Side chain by side chain: a minibinder for ribosome-binding factor A

The target is ribosome-binding factor A from Akkermansia muciniphila: MSRRTDKVNELLRREIGTTIQRDFEFPGTIVTVIEVEVTDDLKEGKVWVGVVGKMAPSQVLEKLNSRHGLIQSAVARRVVLRNTPRLTFRLDDSAQRGVDLVNLLEDIDKNLPKAPPADAENDGE

The starting binder has 66 residues and three helices: SNRILAQVYAIFIRMVEKNPELDPRDAMREAMGHVSDLIRAGIIPDVTIVDRFDRIAEAYIRRLAQ

In silico complex, binder last:
Amino acid sequence: MSRRTDKVNELLRREIGTTIQRDFEFPGTIVTVIEVEVTDDLKEGKVWVGVVGKMAPSQVLEKLNSRHGLIQSAVARRVVLRNTPRLTFRLDDSAQRGVDLVNLLEDIDKNLPKAPPADAENDGE
Amino acid sequence: SNRILAQVYAIFIRMVEKNPELDPRDAMREAMGHVSDLIRAGIIPDVTIVDRFDRIAEAYIRRLAQ
Repeated sequence: MSRRTDKVNELLRREIGTTIQRDFEFPGTIVTVIEVEVTDDLKEGKVWVGVVGKMAPSQVLEKLNSRHGLIQSAVARRVVLRNTPRLTFRLDDSAQRGVDLVNLLEDIDKNLPKAPPADAENDGE
Repeated sequence: SNRILAQVYAIFIRMVEKNPELDPRDAMREAMGHVSDLIRAGIIPDVTIVDRFDRIAEAYIRRLAQ
């Protein structure tokens, strides 16, 4: 079912997220670790970061990169692995695309009857 | 503010899609906490639309369970 790295990916996602929340401040901005992808040999790890709020995504990456060693050290201390992966931060573009998804879901929601009126039944197809 | 809520929701969906070990309801709870933080920061001024995004998130979770 799960690949060997799925548990490592989830553990790192949690620990990197906690480190960022604890040690960083992003005024009016949510910074979330969406996904971590480690290589099979556990030497490299891509950290996909979502950004929502006042700060531009590039400003967030600059802050994370400026303290890369601190993040790397904190993760190494809290996650005991044979090798601590070298972390690379990337922007995830889901937030940018989310407006299209919500518009689609709102179209779906408009076509659903409001509970509970029975005369709101959809007779089309 | 609809744009910002849509962005938080999109992050929630992406996290669920990319993390098979993550419980979607835990991810939803985290997203709602982020929305609360943005409301406190004055970034989301109208709280009445939050209920609508909660309904969309629950509909998405139901589709995963089908």

The site centres on the target's strands, where I30, T32, I34 and V52 offer a largely nonpolar surface to the binder's first two helices. Around it lie acidic target residues such as E10, E35 and D92, and a helical stretch bearing L101 and L105.

All structures and binding outcomes here are computed, not measured. Each design is compared with the reference, the best design so far, and its mutations carry forward only if it becomes the new reference.

True or false: E21R would boost the binder's affinity for the target.

Prediction: False; computed affinity stays level. In this binder loop, glutamate rests against target E10, while arginine also reaches D6 and K7. A positive charge looks suited to this mostly acidic patch, but the wider contact brings no clear gain.

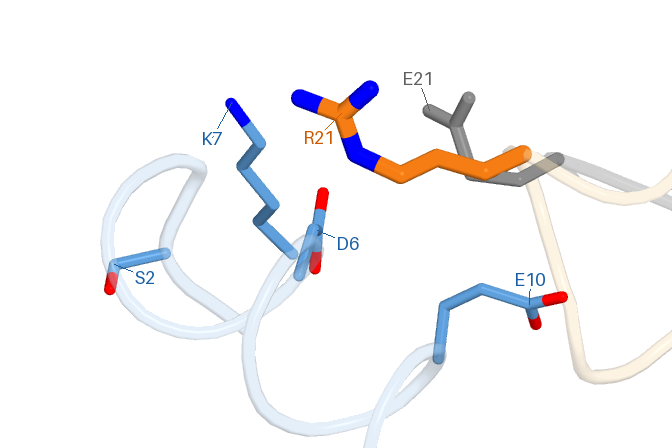
E21R, with the old side chain in gray, the new one in orange, and target S2, D6, K7 and E10 in blue. Here and below, any dashes link polar atoms that lie close in one sampled model; only those that persist from model to model count as bonds in the text.

True or false: compared with the reference, H34Q changes binding very little.

Prediction: False; modelled binding deteriorates sharply. The histidine, in binder helix 2, lies against target I30 and hydrogen bonds to T32. The glutamine variant cannot be placed reliably on the target. Glutamine can also form hydrogen bonds, so the ring's shape may be what is missed.

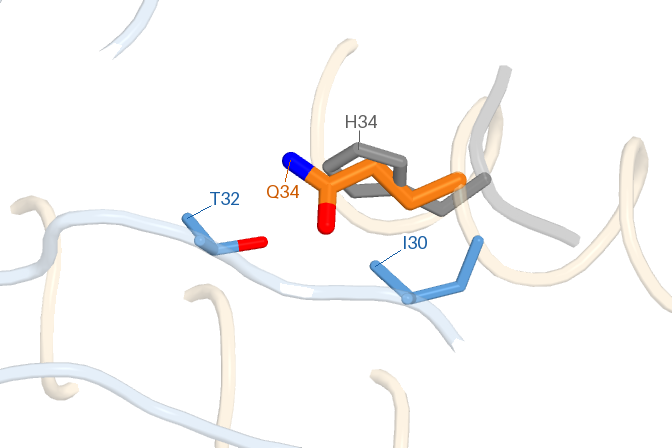
H34Q laid onto the reference pose, beside target I30 and T32.

If Q7Y were made, would you call the result a stronger or weaker binder?

Prediction: Much weaker, as modelled. Q7, in binder helix 1, fits against target V52 and A95. With tyrosine, no dependable bound arrangement emerges, perhaps because the rigid ring is too bulky for that space.

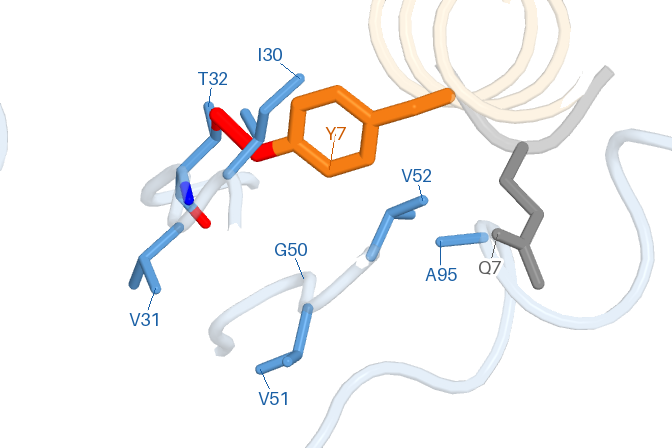
Q7Y among target residues including T32, V52 and A95.

How would you characterise the impact of L22F on the bound state?

Prediction: The modelled bound state is destabilised. This binder loop leucine grazes target E10 and R13. Phenylalanine brushes only R13, and binder E21 loses its contact with target E10, suggesting that the ring unsettles the loop.

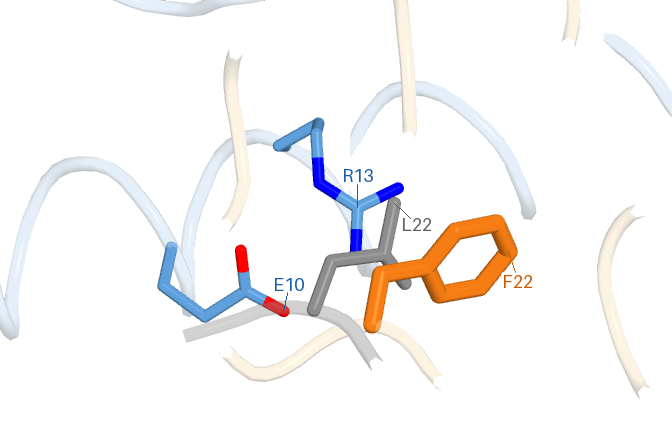
L22F near target E10 and R13.

Would E21G+H34Q be a stronger or a weaker candidate for binding the target?

Prediction: Far weaker, it seems. Binder E21 meets target E10 in the reference, and binder H34 meets I30 and T32, but the variant's placement is too uncertain to assign contacts. H34Q does similar damage alone, so it may be sufficient explanation; the glycine's effect is unknown.

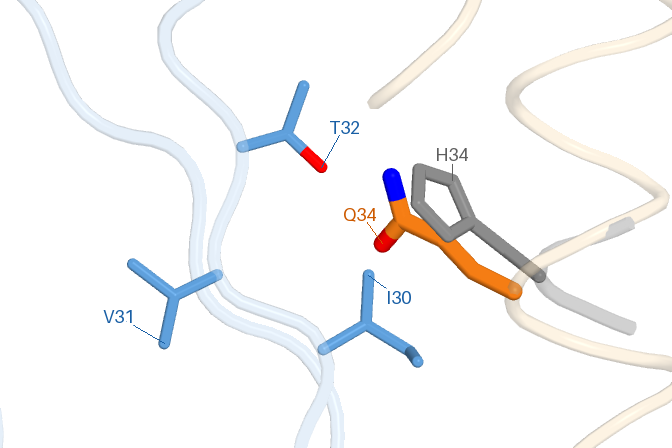
H34Q from the double mutant, laid onto the reference pose by target I30, V31 and T32.

True or false: D37F would raise affinity for the target.

Prediction: False; expected affinity holds steady. The aspartate in binder helix 2 has no lasting target contact. Phenylalanine settles against target G28 and I30, and binder R52 gains a salt bridge to target D109. The contacts do not explain why no benefit follows.

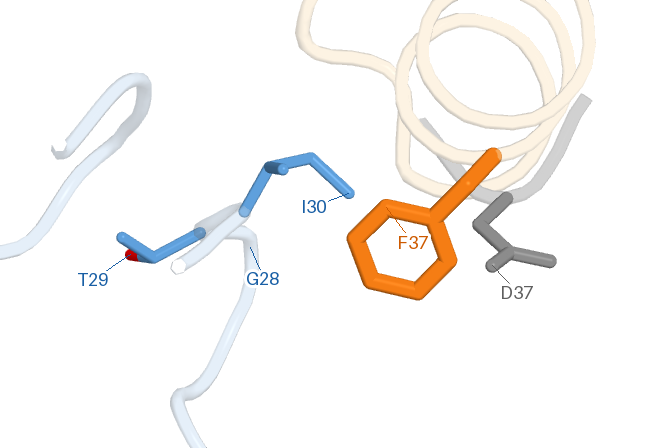
D37F beside target G28, T29 and I30.

True or false: V47P+I56A makes very little difference to binding.

Prediction: False; predicted binding improves, and this becomes the reference. Binder loop position 47 has no steady target contact before or after. In helix 3, position 56 trades target L105 for I108. Meanwhile binder A6 moves from target V102 to L101, and binder E21 picks up target D6. Proline may stiffen the loop, or alanine may let the helices settle differently, but neither mutation is tested alone.

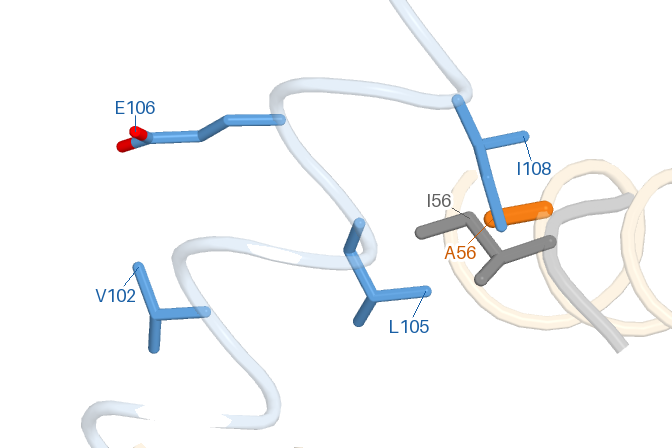
I56A with target V102, L105, E106 and I108.

Would L38A+I43H give a stronger or weaker binder?

Prediction: A far weaker one is expected. Binder L38, in helix 2, covers target I30, and binder I43, in the following loop, leans on target G28 and K54. The variant finds no convincing pose. Lost hydrophobic packing is a plausible cause, though the blame cannot be divided.

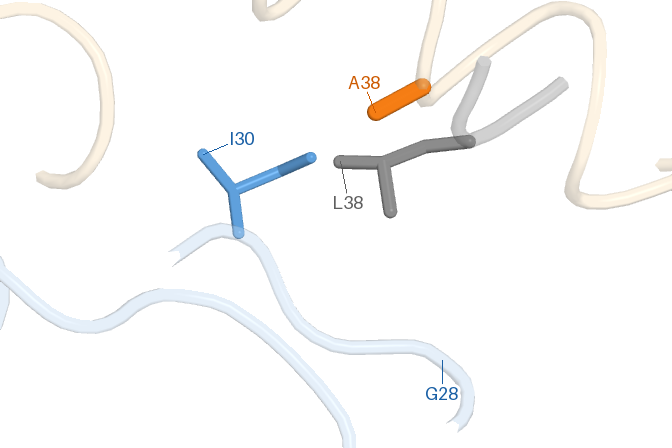
L38A laid onto the reference pose, near target G28 and I30.

What does D37R do to the bound state?

Prediction: Its computed stability is essentially unaltered. Arginine reaches from helix 2 to hydrogen bond with target Q21, where aspartate has no partner. Binder L5 and L22 gain contacts with target L105 and E10 respectively, while binder A6 loses target L101. Position 37 appears tolerant of very different chemistries.

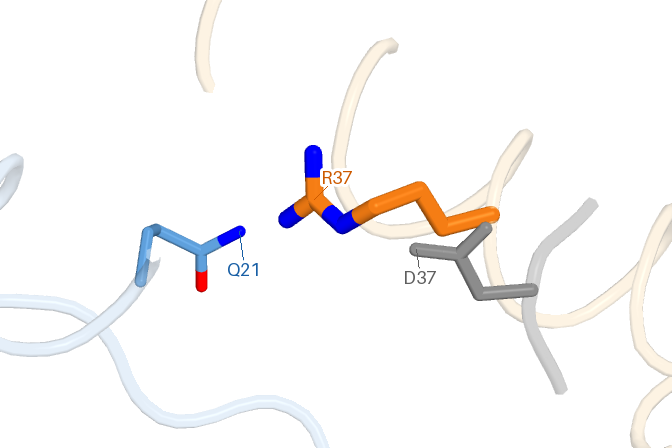
D37R with target Q21.

Is A10G+K18R a stronger or a weaker candidate?

Prediction: Weaker, it seems. In binder helix 1, arginine keeps lysine's contact with target E35 and adds salt bridges to E35 and E37, but glycine only skims target L101, where alanine sits snugly. The pose shifts, bringing binder R14 against the similarly charged target R97. That repulsion, or glycine's tendency to loosen helices, may outweigh the new bridges.

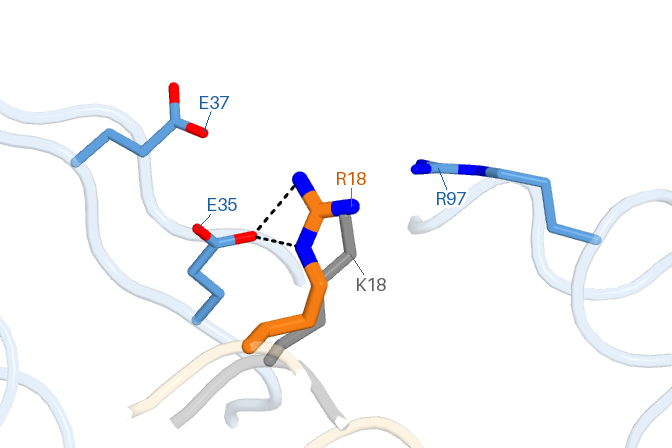
K18R with target E35, E37 and R97.

True or false: V35L would boost the binder's affinity.

Prediction: True, computed affinity goes up, and V35L joins the reference. Neither side chain at this helix 2 position keeps contact with the target. Elsewhere, binder L22 and L38 gain target E10 and G28 respectively, binder I11 loses target V52, and binder E21 no longer crowds the negative charge of target D6. The effect is presumably indirect, perhaps through the binder's internal packing.

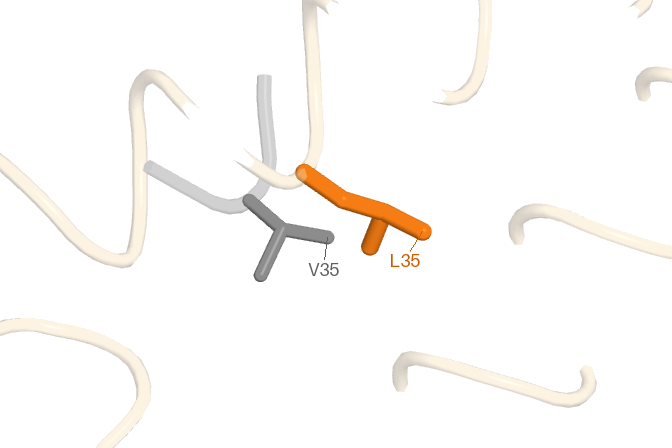
V35L, with no target residue close enough to draw.

True or false: compared with the reference, A31Q changes binding very little.

Prediction: False; modelled binding improves, and A31Q is carried forward. Alanine in binder helix 2 makes no steady contact, whereas glutamine hydrogen bonds to target T32. Binder H34 gives up its own bond to that threonine, so glutamine may simply be the better placed partner.

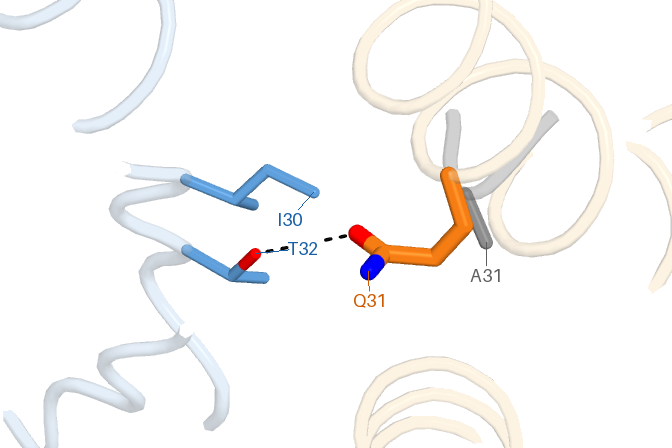
A31Q beside target I30 and T32.

If I11N+K18R were made, would you call the binder stronger or weaker?

Prediction: Neither; predicted binding is comparable to before. In helix 1, binder I11 touches target T32, I34, G50 and A95, of which asparagine keeps only I34. Arginine again adds salt bridges to target E35 and E37. The gain may offset the lost packing, but neither mutation is isolated.

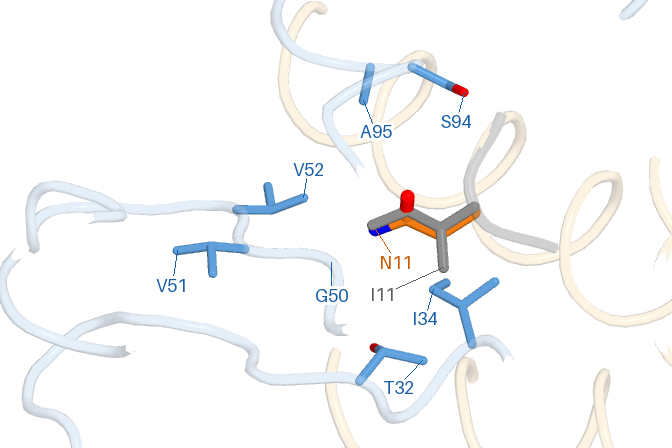
I11N among target residues including T32, I34, G50 and A95.

How would you describe the effect of D54R on the bound state?

Prediction: The modelled complex is about as stable as before. Neither residue at this helix 3 position engages the target, which probably explains why reversing the charge matters so little.

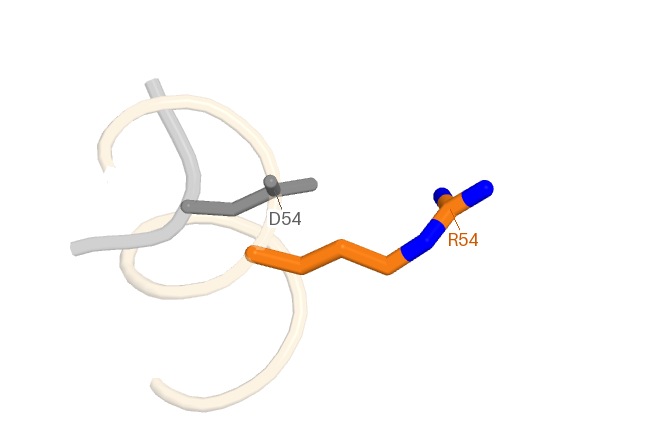
D54R, with no target residue near enough to show.

Would R3E be a stronger or a weaker candidate for binding?

Prediction: Neither; it seems equivalent. This position early in helix 1 lacks a steady target contact with either charge. Binder R63 gains a hydrogen bond to target N111 while binder R52 loses its salt bridge to target D109, possibly an even trade.

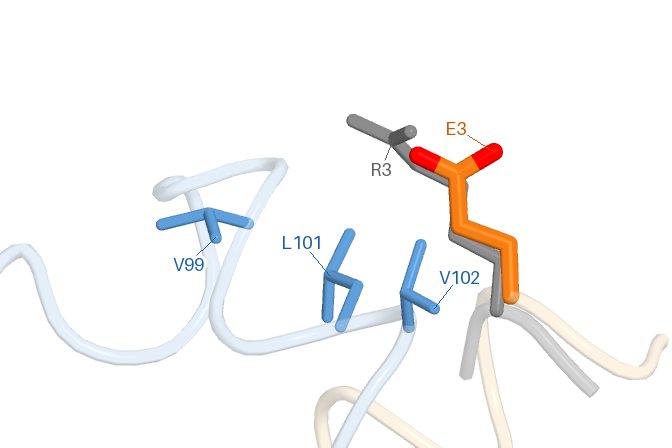
R3E near target V99, L101 and V102.

True or false: R3M would increase affinity for the target.

Prediction: False; computed affinity stays level. Unlike arginine, methionine rests against target L101. The nonpolar pairing is reasonable, but may be too peripheral to matter.

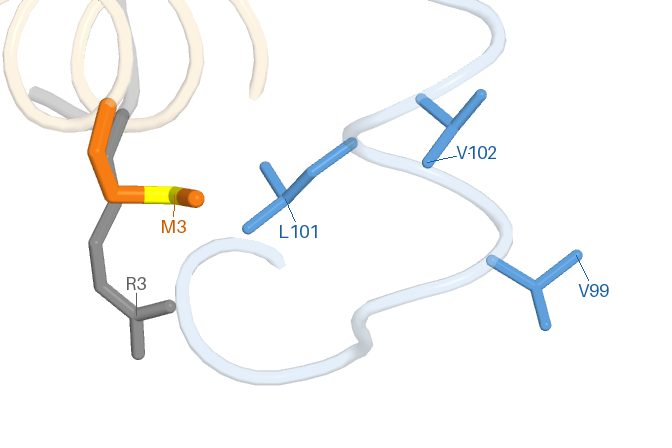
R3M near target V99, L101 and V102.

The best design carries A31Q+V35L+V47P+I56A and is predicted to bind far better than the start, with a confidently modelled interface: SNRILAQVYAIFIRMVEKNPELDPRDAMREQMGHLSDLIRAGIIPDPTIVDRFDRAAEAYIRRLAQ

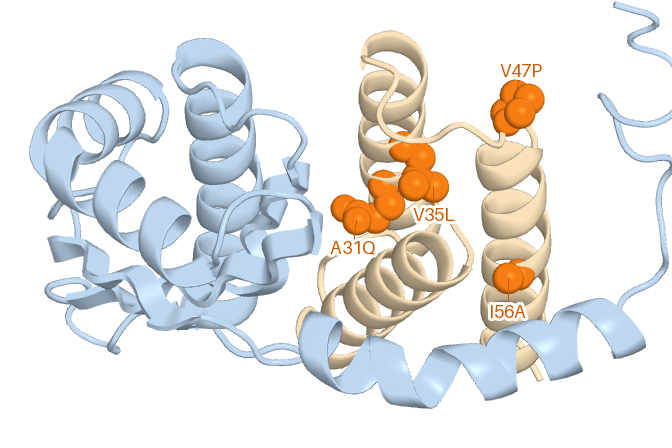
The final complex, with the target pale blue, the binder pale orange, and side chains that differ from the start as orange spheres.

The predictions favor a binder that covers the target's strands with closely fitting side chains. In binder helix 1, that means glutamine at 7 against target V52 and A95, with nonpolar V8, I11 and M15 across target V52, T32 and I34. Binder H34, L38 and I43 extend the cover to target I30, G28 and K54, and glutamine at 31 supplies a hydrogen bond to target T32. At the rim, binder R14, E30 and R52 meet opposite charges on target D92, R13 and D109. Leucine at binder position 35 and the pairing of P47 with A56 are also favored, apparently for indirect reasons.

On the binder, the predictions argue against aromatic replacements at 7 and 22, glutamine at 34, giving up L38 and I43 together, and A10G+K18R. Positions 3, 37 and 54 tolerate the changes tried, and an extra contact at the edge is no guarantee of better predicted binding.